Mutating a minibinder against a Suillus Crinkler domain protein

The starting design, a minibinder of 94 residues, laid an extended loop and a strand along its target, a Crinkler effector N-terminal domain-containing protein from Suillus. All structures and outcomes here were computed, and none has been tested at the bench.

Target: MSGPLRLKLNCIVLGDNPRRIFPVDIEQTEIVGDLKEVIKDKKRPEFDHVATDRLELWKVDLPIDEMIEHNLNNLTLDPTKSLSPVDEIVEIFPNAPPRKYLHIIVQCPPAVSSGPLHLKLNCIVFGDDPRHIFPVDVERTKTVGDLKNVIKVAKKPEFDHVAADRLDLWKVSDLMPTVEC

Starting binder: SPFLRDDVEITEDNVQKIVVVLREARHEFMKELVARYLEQVDKGRLSLKRAKRSLQDIIEEFYAYREKTEENKREKKYYLDYIDYAFDEYEKAQ

Computed backbone of the complex, before any changes:
């Protein structure tokens, strides 16, 4: 039992400049899931919108030297070899890794509720206080009819008695700058 | 047209801001809409003729995609007549 109990791992978020390499402390008895939590905490608030289990990690073995940017630019990550959240750190790093190396690549997927496939629309009910503007998220492929149902959900319980087809939706334009928005 | 038909897909070009009008508020909303257009005319930002044409086109489109019930026909006629009345009254007051 001669290995260290606590490791310092040099991490980078995929696509970041090498100047943004950051260290993370982890115990060998912890699992990859715990490592994801530590990384998320270290990078606050960058990943606050992402569930911890959505982060993907890869083990790498790259010297942090004059070639690091070149080696990162030429790096190919195998999606089948990302670290499993249940693997113990000791299985991945049985010994303390070399100090002047990059050890972990972190990839963050896009946010699910605010991603490029969704629009955030600001809505107001005509006759309501302008301070009661409310946002709704809607998928780009949806119709205005679908949006009426999303609006009903966002305004629960106020619109529970209102059929969706009794809502008329109007977009704000330059010719109506003062109509409740 | 500022009115959003049910069958239109939502895109970035459509709007980021929406006014929701309950059926029971429709009459109040339509009168406010006419008042806003006349306000733009009064401010010199829109000609009287253009404002009237735009409102007529909006009303025509709003009812074009609705069921052809007797109620909808009467409402369409009412709003077209209201536009004529409101614009005539504005013109007389000039």
């Amino acid at each position: 039992m001669s290995g260290p109990l606590r490791l310092k791992l040099n991490c980078i978020v995929l696509g970041d400049n090498p100047r943004r390499i950051f260290p993370v402390d982890i115990e060998q008895t912890e699992i990859v899931g715990d490592l994801k939590e530590v990384i998320k905490d270290k990078k606050r608030p960058e990943f606050d919108h992402v569930a911890t289990d959505r982060l993907e990690l890869w083990k790498v073995d790259l010297p942090i030297d004059e070639m690091i940017e070149h080696n990162l630019n030429n790096l190919t990550l195998d999606p089948t070899k990302s670290l499993s959240p249940v693997d113990e750190i000791v299985e991945i790093f049985p010994n303390a890794p070399p100090r002047k190396y990059l050890h972990i690549i972190v990839q963050c997927p896009p946010a699910v509720s605010s991603g490029p496939l969704h629009l955030k629309l600001n809505c107001i009910v005509f006759g309501d206080d302008p301070r009661h503007i409310f946002p709704v998220d809607v998928e780009r492929t949806k119709t205005v009819g679908d949006l009426k149902n999303v609006i009903k959900v966002a305004k629960k319980p106020e619109f529970d008695h209102v059929a969706a087809d009794r809502l008329d939706l109007w977009k704000v334009s330059d010719l109506m700058p003062t109509v409740e928005c | 047209s500022p009115f959003l038909r049910d069958d239109v897909e939502i895109t970035e070009d459509n709007v980021q801001k929406i006014v929701v009008v309950l059926r029971e508020a429709r009459h109040e909303f339509m009168k406010e809409l006419v008042a806003r257009y006349l306000e733009q005319v009064d401010k010199g930002r829109l000609s009287l003729k253009r404002a009237k044409r735009s409102l007529q086109d909006i009303i025509e489109e709003f009812y074009a995609y609705r069921e052809k019930t007797e109620e909808n026909k009467r409402e369409k006629k009412y709003y077209l007549d209201y536009i004529d009345y409101a614009f005539d009254e504005y013109e007389k007051a000039q």

Residues numbered below 100 belong to the binder, and those above to the target. The binder's opening loop set Leu4 and Ile10 against target Val144. Its strand, Gln16 to Leu22, made backbone hydrogen bonds to target strands on either side, with Val20 among aliphatic side chains. Its helices covered target Phe126 and Trp170, while Arg26 and Arg66 formed salt bridges with target Asp168.

Trial 1. In the presence of E24Y/F29L, predicted binding was greatly diminished, and the starting design stayed. Position 24, in the first helix, made no steady contact either way. Phe29 had rested on target Phe126, Trp170 and Val179; leucine kept the aromatic neighbours but traded Val179 for Leu175, and binder Leu33 and Tyr37 lost their contacts with Met176 and Leu175. Losing a ring from this aromatic patch seems the likelier cause.

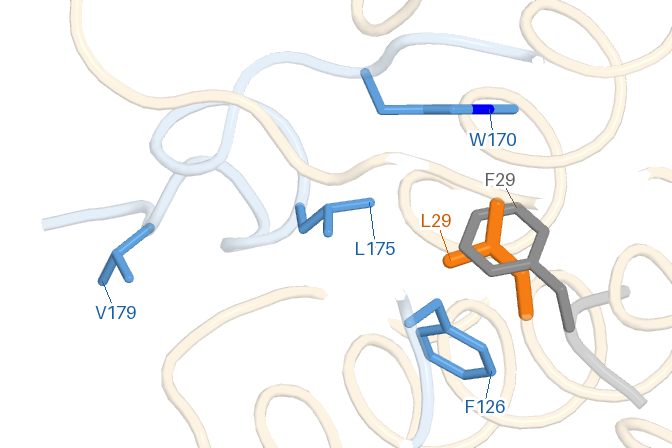
F29L beside target Phe126, Trp170, Leu175 and Val179, with the old side chain gray, the new one orange and target residues blue. Here and below, any dashes link polar atoms that lie close in one sampled model; the text counts only contacts that most of the models share.

Trial 2. The short version for L4F/V20S: likely much worse binding, so both were dropped. Leu4 had lain against target Val144, Leu169 and Lys171, and Val20 among Ile124, Val125, Ile151, Leu167 and Leu169. The variant could not be placed reliably on the target. A hydroxyl in that greasy pocket would be costly, and a ring at position 4 might crowd its site, but the effects could not be separated.

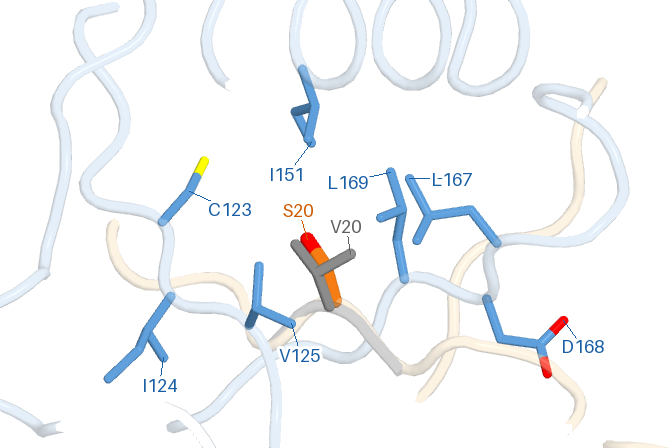
V20S among target Ile124, Val125, Ile151, Leu167 and Leu169.

Trial 3. With Q16Y/I18V, the modelled complex held about as before, and the starting design remained. At the head of the strand, Tyr16 only grazed target Asn122, where glutamine had made a backbone hydrogen bond. Val18 lost Cys123 but kept Leu169 and the backbone bonds to Asn122 and Ile124, which apparently sufficed.

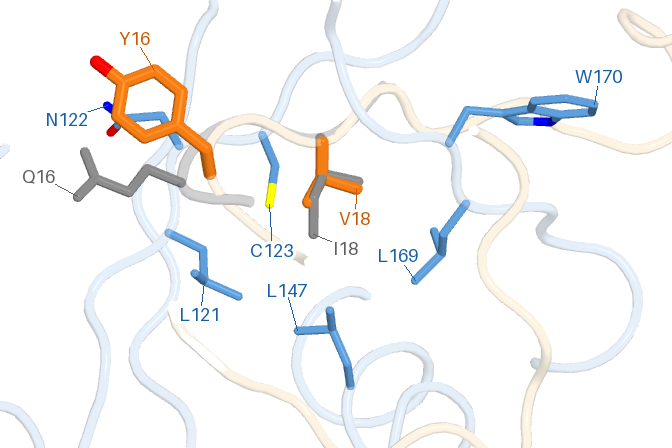
Q16Y/I18V near target Asn122, Cys123 and Leu169.

Trial 4. With V21P/R66K, predicted binding was diminished, and neither was kept. Lys66, in a loop, preserved the salt bridge to target Asp168. Pro21 touched Trp170 and Phe126, but proline has no amide hydrogen, and valine's backbone bond to Asp168 disappeared. Neighbouring Val20 also lost Ile124, Val125 and Ile151, so disturbed strand pairing was the probable cause.

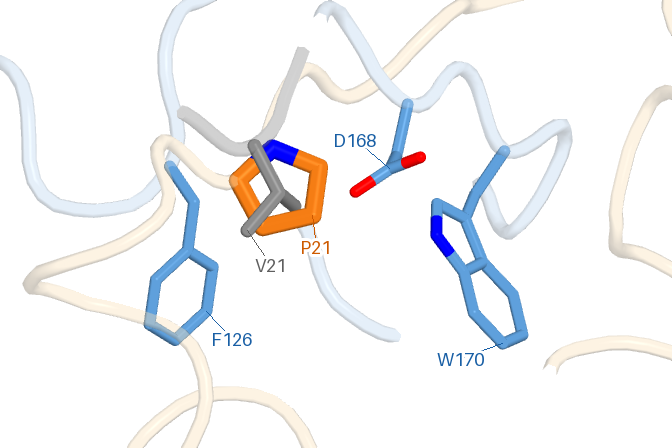
V21P beside target Phe126, Asp168 and Trp170.

Trial 5. For E32F/R36A/E39D/L46I, the prediction was essentially no change, and the starting design stood. In the first helix, Phe32 lay on target Phe126 as glutamate had, while Ala36 gave up arginine's hydrogen bond and packing with Thr178. Positions 39 and 46 had no lasting contact before or after. The Thr178 bond looked dispensable.

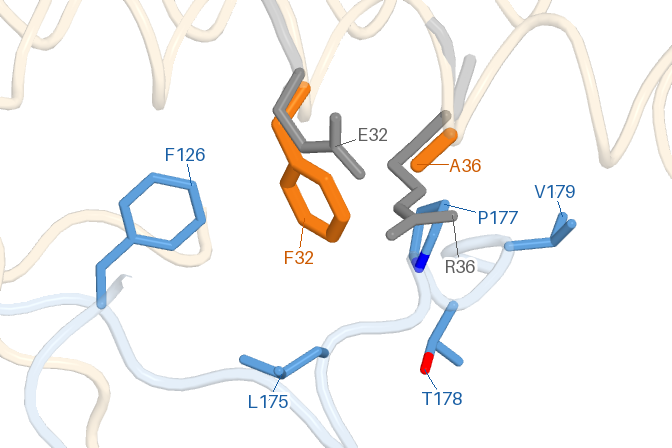
E32F/R36A near target Phe126 and Thr178.

Trial 6. Owing to P2A/V8Q/K17D/V19M, the modelled complex strengthened, and this became the best design so far. Ala2 kept target Trp170 and its backbone bond to Lys171, exchanging Met176 for Asp174 and Leu175. Gln8 and Asp17 preserved their backbone bonds to Val144 and Val172. The longer Met19 reached Ile124 as well as Phe126. Binder Phe29 and Leu33 also settled onto Leu175, whose backbone gained a hydrogen bond from Tyr37, although Leu33 left Trp170 and Met176. A closer fit around Leu175 may have helped, but no single mutation could be credited.

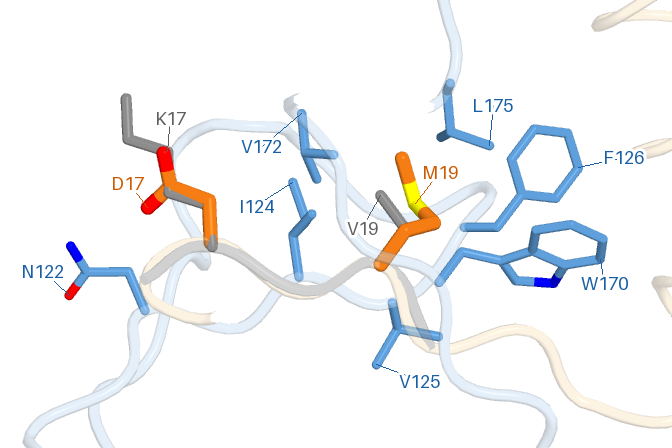
K17D/V19M near target Ile124, Phe126, Trp170 and Val172.

Trial 7. In the presence of R5E/D17N/R26Y/Y37Q, predicted binding fell below that of the trial 6 design, which was retained. Positions 5 and 17 kept their contacts. In the first helix, Tyr26 replaced the salt bridge to target Asp168 with hydrogen bonds and packing against Asp168 and Trp170. Gln37 only brushed Met176, where tyrosine had covered Leu175, Met176 and Pro177 and bonded to the Leu175 backbone. Either the lost charge pair or the lost ring could explain the decline.

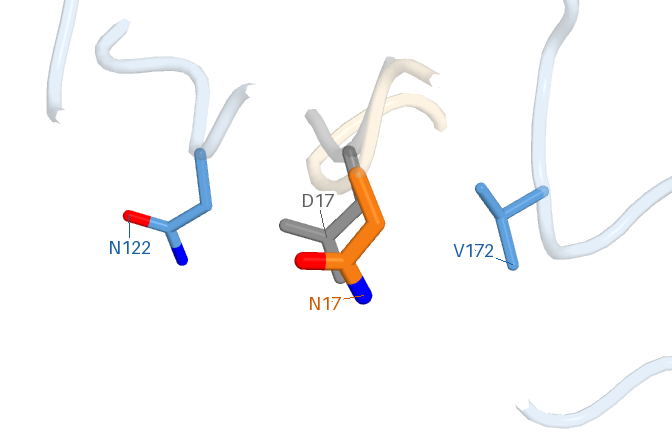
D17N beside target Asn122 and Val172, with the old binder laid onto the new pose.

Trial 8. The short version for I10L/V20I: likely no change, and neither was adopted. Leu10 filled the same site among target Val138, Val144 and Leu147, adding a backbone bond to Arg140. Ile20 kept valine's contacts and reached Phe134. Both sites seemed to accept a similar aliphatic side chain without rewarding it.

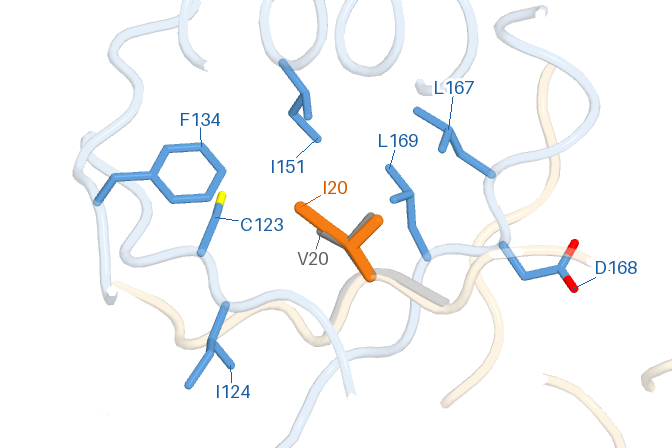
V20I among target Ile124, Phe134, Ile151, Leu167 and Leu169.

Trial 9. Owing to V15Q/Q16E/M19T/V21R, the predicted complex weakened greatly, and the variant was discarded. Val15 had touched target Leu121, Gln16 had skimmed Leu121 and Asn122, Met19 had covered Ile124 and Phe126, and Val21 had rested on Trp170. No dependable pose emerged. Trading so much nonpolar surface for polar groups, including a bulky arginine, may have prevented the strand from seating.

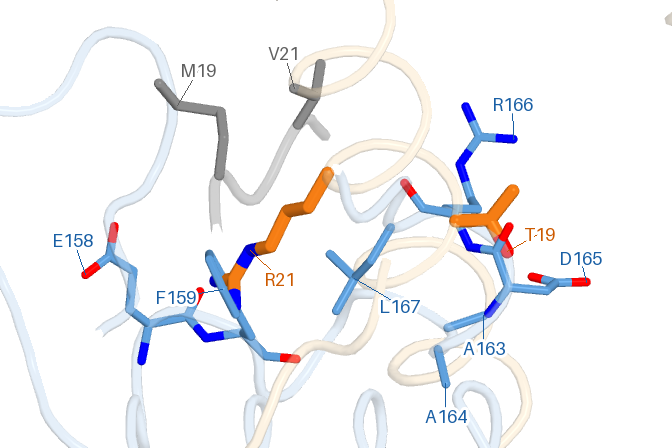
M19T/V21R, laid onto the earlier design's pose, with target Phe159, Arg166 and Leu167.

Trial 10. With Q16S/I18V, predicted binding appeared unaffected, and the trial 6 design stayed. Ser16 exchanged glancing contacts for a hydrogen bond to target Ser173. Val18 shed Leu121 and Cys123 but held Leu169 and its backbone bonds, again suggesting that isoleucine's extra carbon mattered little.

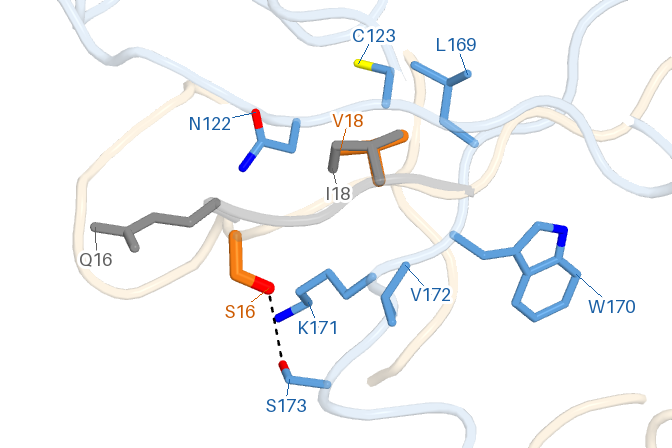
Q16S/I18V near target Asn122, Cys123, Leu169 and Ser173.

Trial 11. For E9Q/M19K, the forecast was much the same binding, and neither was carried forward. Loop position 9 remained at the fringe of target Thr141, Lys142 and Thr143. Lys19 lost Ile124 but kept Phe126 and the backbone bond to Trp170. Its long aliphatic stem probably stood in for methionine, which argues against the Ile124 contact alone explaining trial 6.

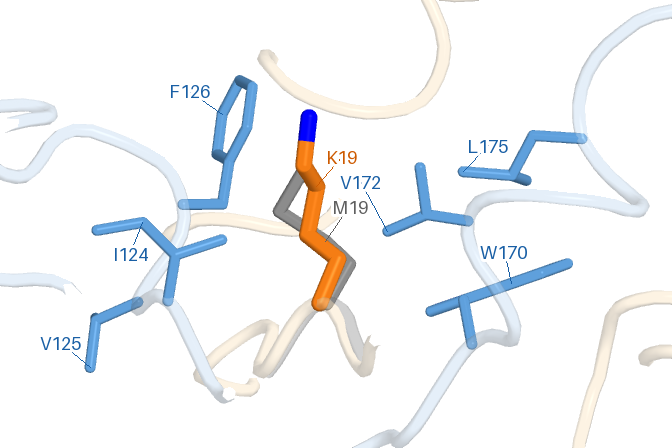
M19K near target Ile124, Phe126 and Trp170.

Trial 12. With S1A/F62M, the modelled complex stayed about as strong, leaving the best design so far unchanged. The first residue still only skirted target Lys171 and Asp174. In the second helix, Met62 lost phenylalanine's contact with Asp168 but stayed on Trp170, so a flexible hydrophobic side chain appeared adequate there.

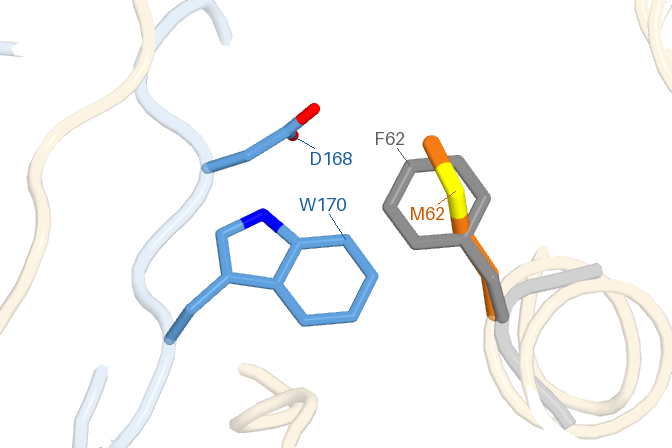
F62M beside target Asp168 and Trp170.

Trial 13. In the presence of E12W/D17H, predicted binding was enhanced, making this the best design so far. Glu12, in the loop, had touched target Leu119 and formed a salt bridge with Arg140. Tryptophan spread across Leu119, Leu121 and Lys171, and hydrogen-bonded to Arg140 through the backbone. His17 kept Val172 and added packing on Asn122. Binder Gln16 and Ile18 gained Leu121 and Lys171 respectively, while Val15 left Leu121. Burying nonpolar surface under the indole plausibly outweighed the lost salt bridge, though histidine could have contributed.

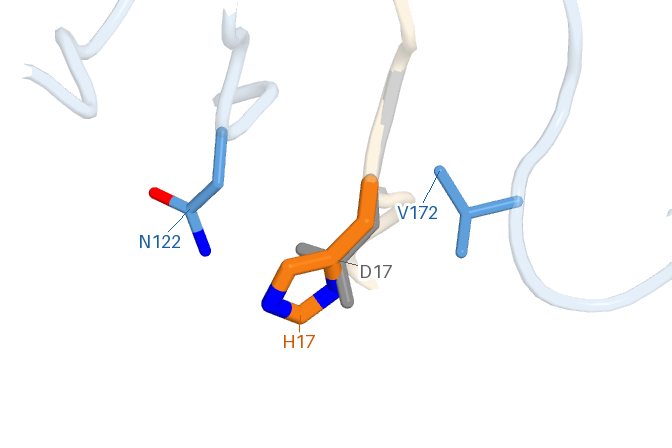
D17H beside target Asn122 and Val172.

Trial 14. The short version for L4Q/E9V/W12F/V21I: likely far worse binding, so the trial 13 design stood. Gln4 hydrogen-bonded to the target Leu169 backbone but lost leucine's packing on Val144, Leu169 and Lys171, and nearby Ala2 lost its hold on Lys171, Asp174 and Leu175. Phe12 reached only Leu119. Val9 picked up Thr141, and Ile21 kept valine's contacts while adding packing on Asp168. The thinner hydrophobic cover at positions 4 and 12 was the most plausible cause.

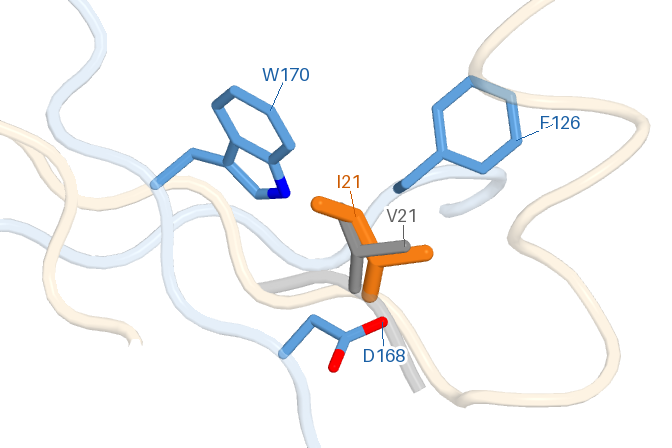
V21I near target Phe126, Asp168 and Trp170, with the old binder laid onto the new pose.

Trial 15. With F3Y/R66K, the computed complex remained much as it was, and neither was taken up. Tyr3 lay on target Asp168 and Trp170 just as phenylalanine had, and Lys66 maintained the salt bridge to Asp168. That tolerance of lysine pointed further toward proline as the problem in trial 4.

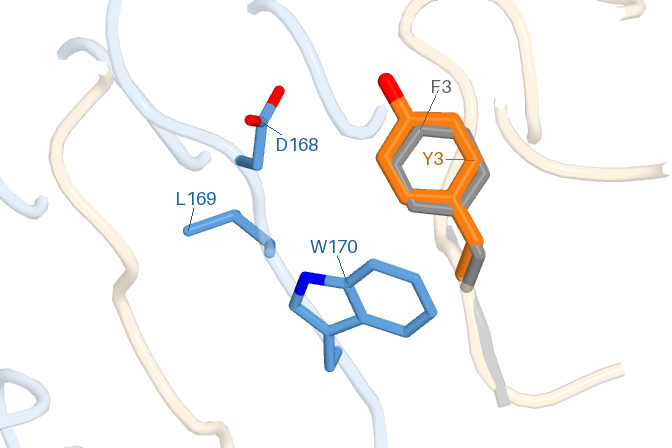
F3Y beside target Asp168 and Trp170.

Trial 16. In the presence of H17D/Q40F, predicted binding was about the same, and the trial 13 design remained. Asp17 kept target Val172 and replaced histidine's packing on Asn122 with a hydrogen bond. Phe40, in the first helix, added Val179 to glutamine's contact with Met176. Unless these effects cancelled, histidine was dispensable, and Trp12 supplied most of the gain in trial 13.

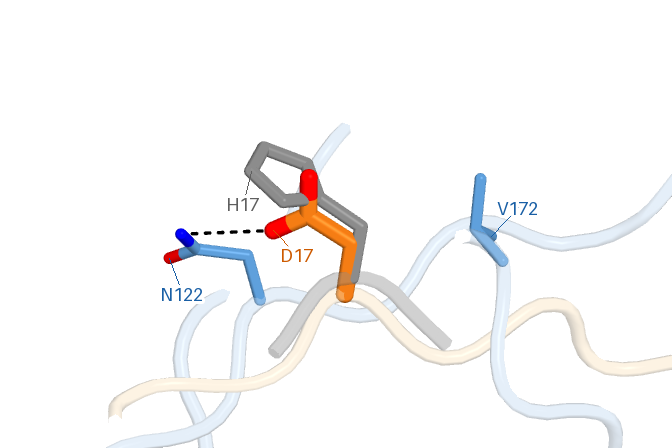
H17D beside target Asn122 and Val172.

Trial 17. For S1E/F3L/R50M/I58G, the prediction was much worse binding, and all were dropped. Glu1 moved onto target Val172, Leu3 kept Trp170 but lost Asp168, and Ala2 between them lost Trp170, Asp174 and Leu175. In the second helix, position 50 stayed clear of the target, while Gly58 gave up isoleucine's contact with Trp170. Reduced packing around that tryptophan probably hurt, and glycine may also have destabilized the helix.

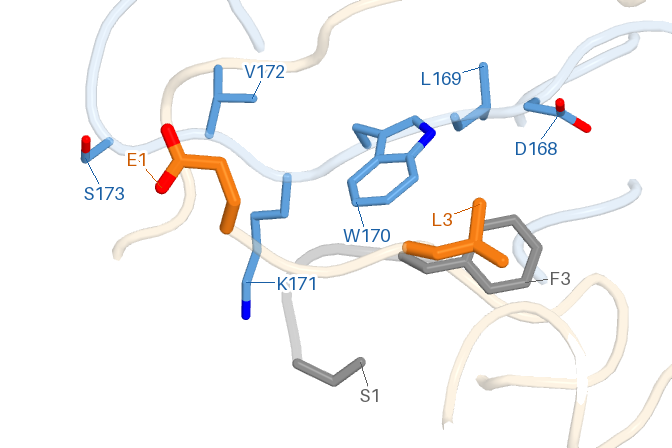
S1E/F3L near target Asp168, Trp170 and Val172, with the old binder laid onto the new pose.

Trial 18. Owing to F3K/R5M, the modelled complex weakened sharply, and the variant was set aside. Lys3 still touched target Asp168 and Trp170, and even gained a salt bridge to Asp168. Position 5 only grazed Val144 with either side chain. The contacts alone did not explain the fall, though a lysine may be a poor substitute for a ring against Trp170.

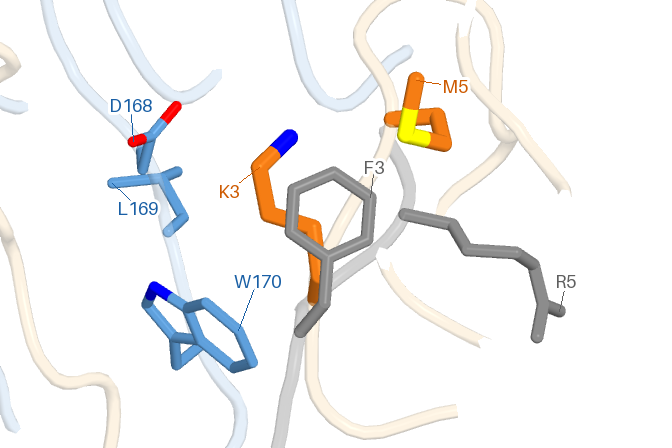
F3K/R5M with target Asp168, Leu169 and Trp170.

The best design overall came from trial 13. It differed from the start by P2A/V8Q/E12W/K17H/V19M, had a confidently modelled interface, and was predicted to bind far better.

Final binder: SAFLRDDQEITWDNVQHIMVVLREARHEFMKELVARYLEQVDKGRLSLKRAKRSLQDIIEEFYAYREKTEENKREKKYYLDYIDYAFDEYEKAQ

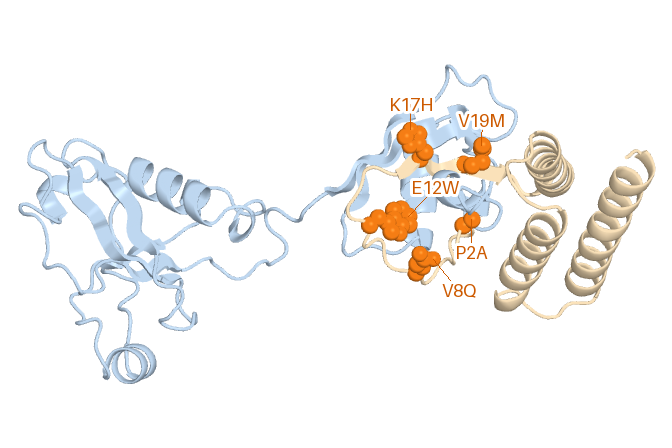
The final complex, with the target pale blue, the binder pale orange and side chains that differ from the start as orange spheres.

For this target, the predictions favored an unbroken binder strand bonded to target Asn122, Ile124 and Phe126 on one side and Asp168, Trp170 and Val172 on the other. It did best with valine or isoleucine at 18 and 20, valine at 21 and a long side chain at 19, while 16 and 17 were permissive. In the loop, they favored leucine at 4, isoleucine or leucine at 10, and tryptophan at 12 over target Leu119 and Leu121. Around target Trp170 and Leu175, they favored aromatic rings at 3, 29 and 37 and hydrophobic side chains at 58 and 62, with positive charges at 26 and 66 facing Asp168. Most of these preferences were inferred from grouped mutations. On that evidence, the things to avoid were proline or arginine at 21, polar residues at 4 or 20, a bulky ring at 4, glycine at 58, and giving up aromatic packing for a new polar contact.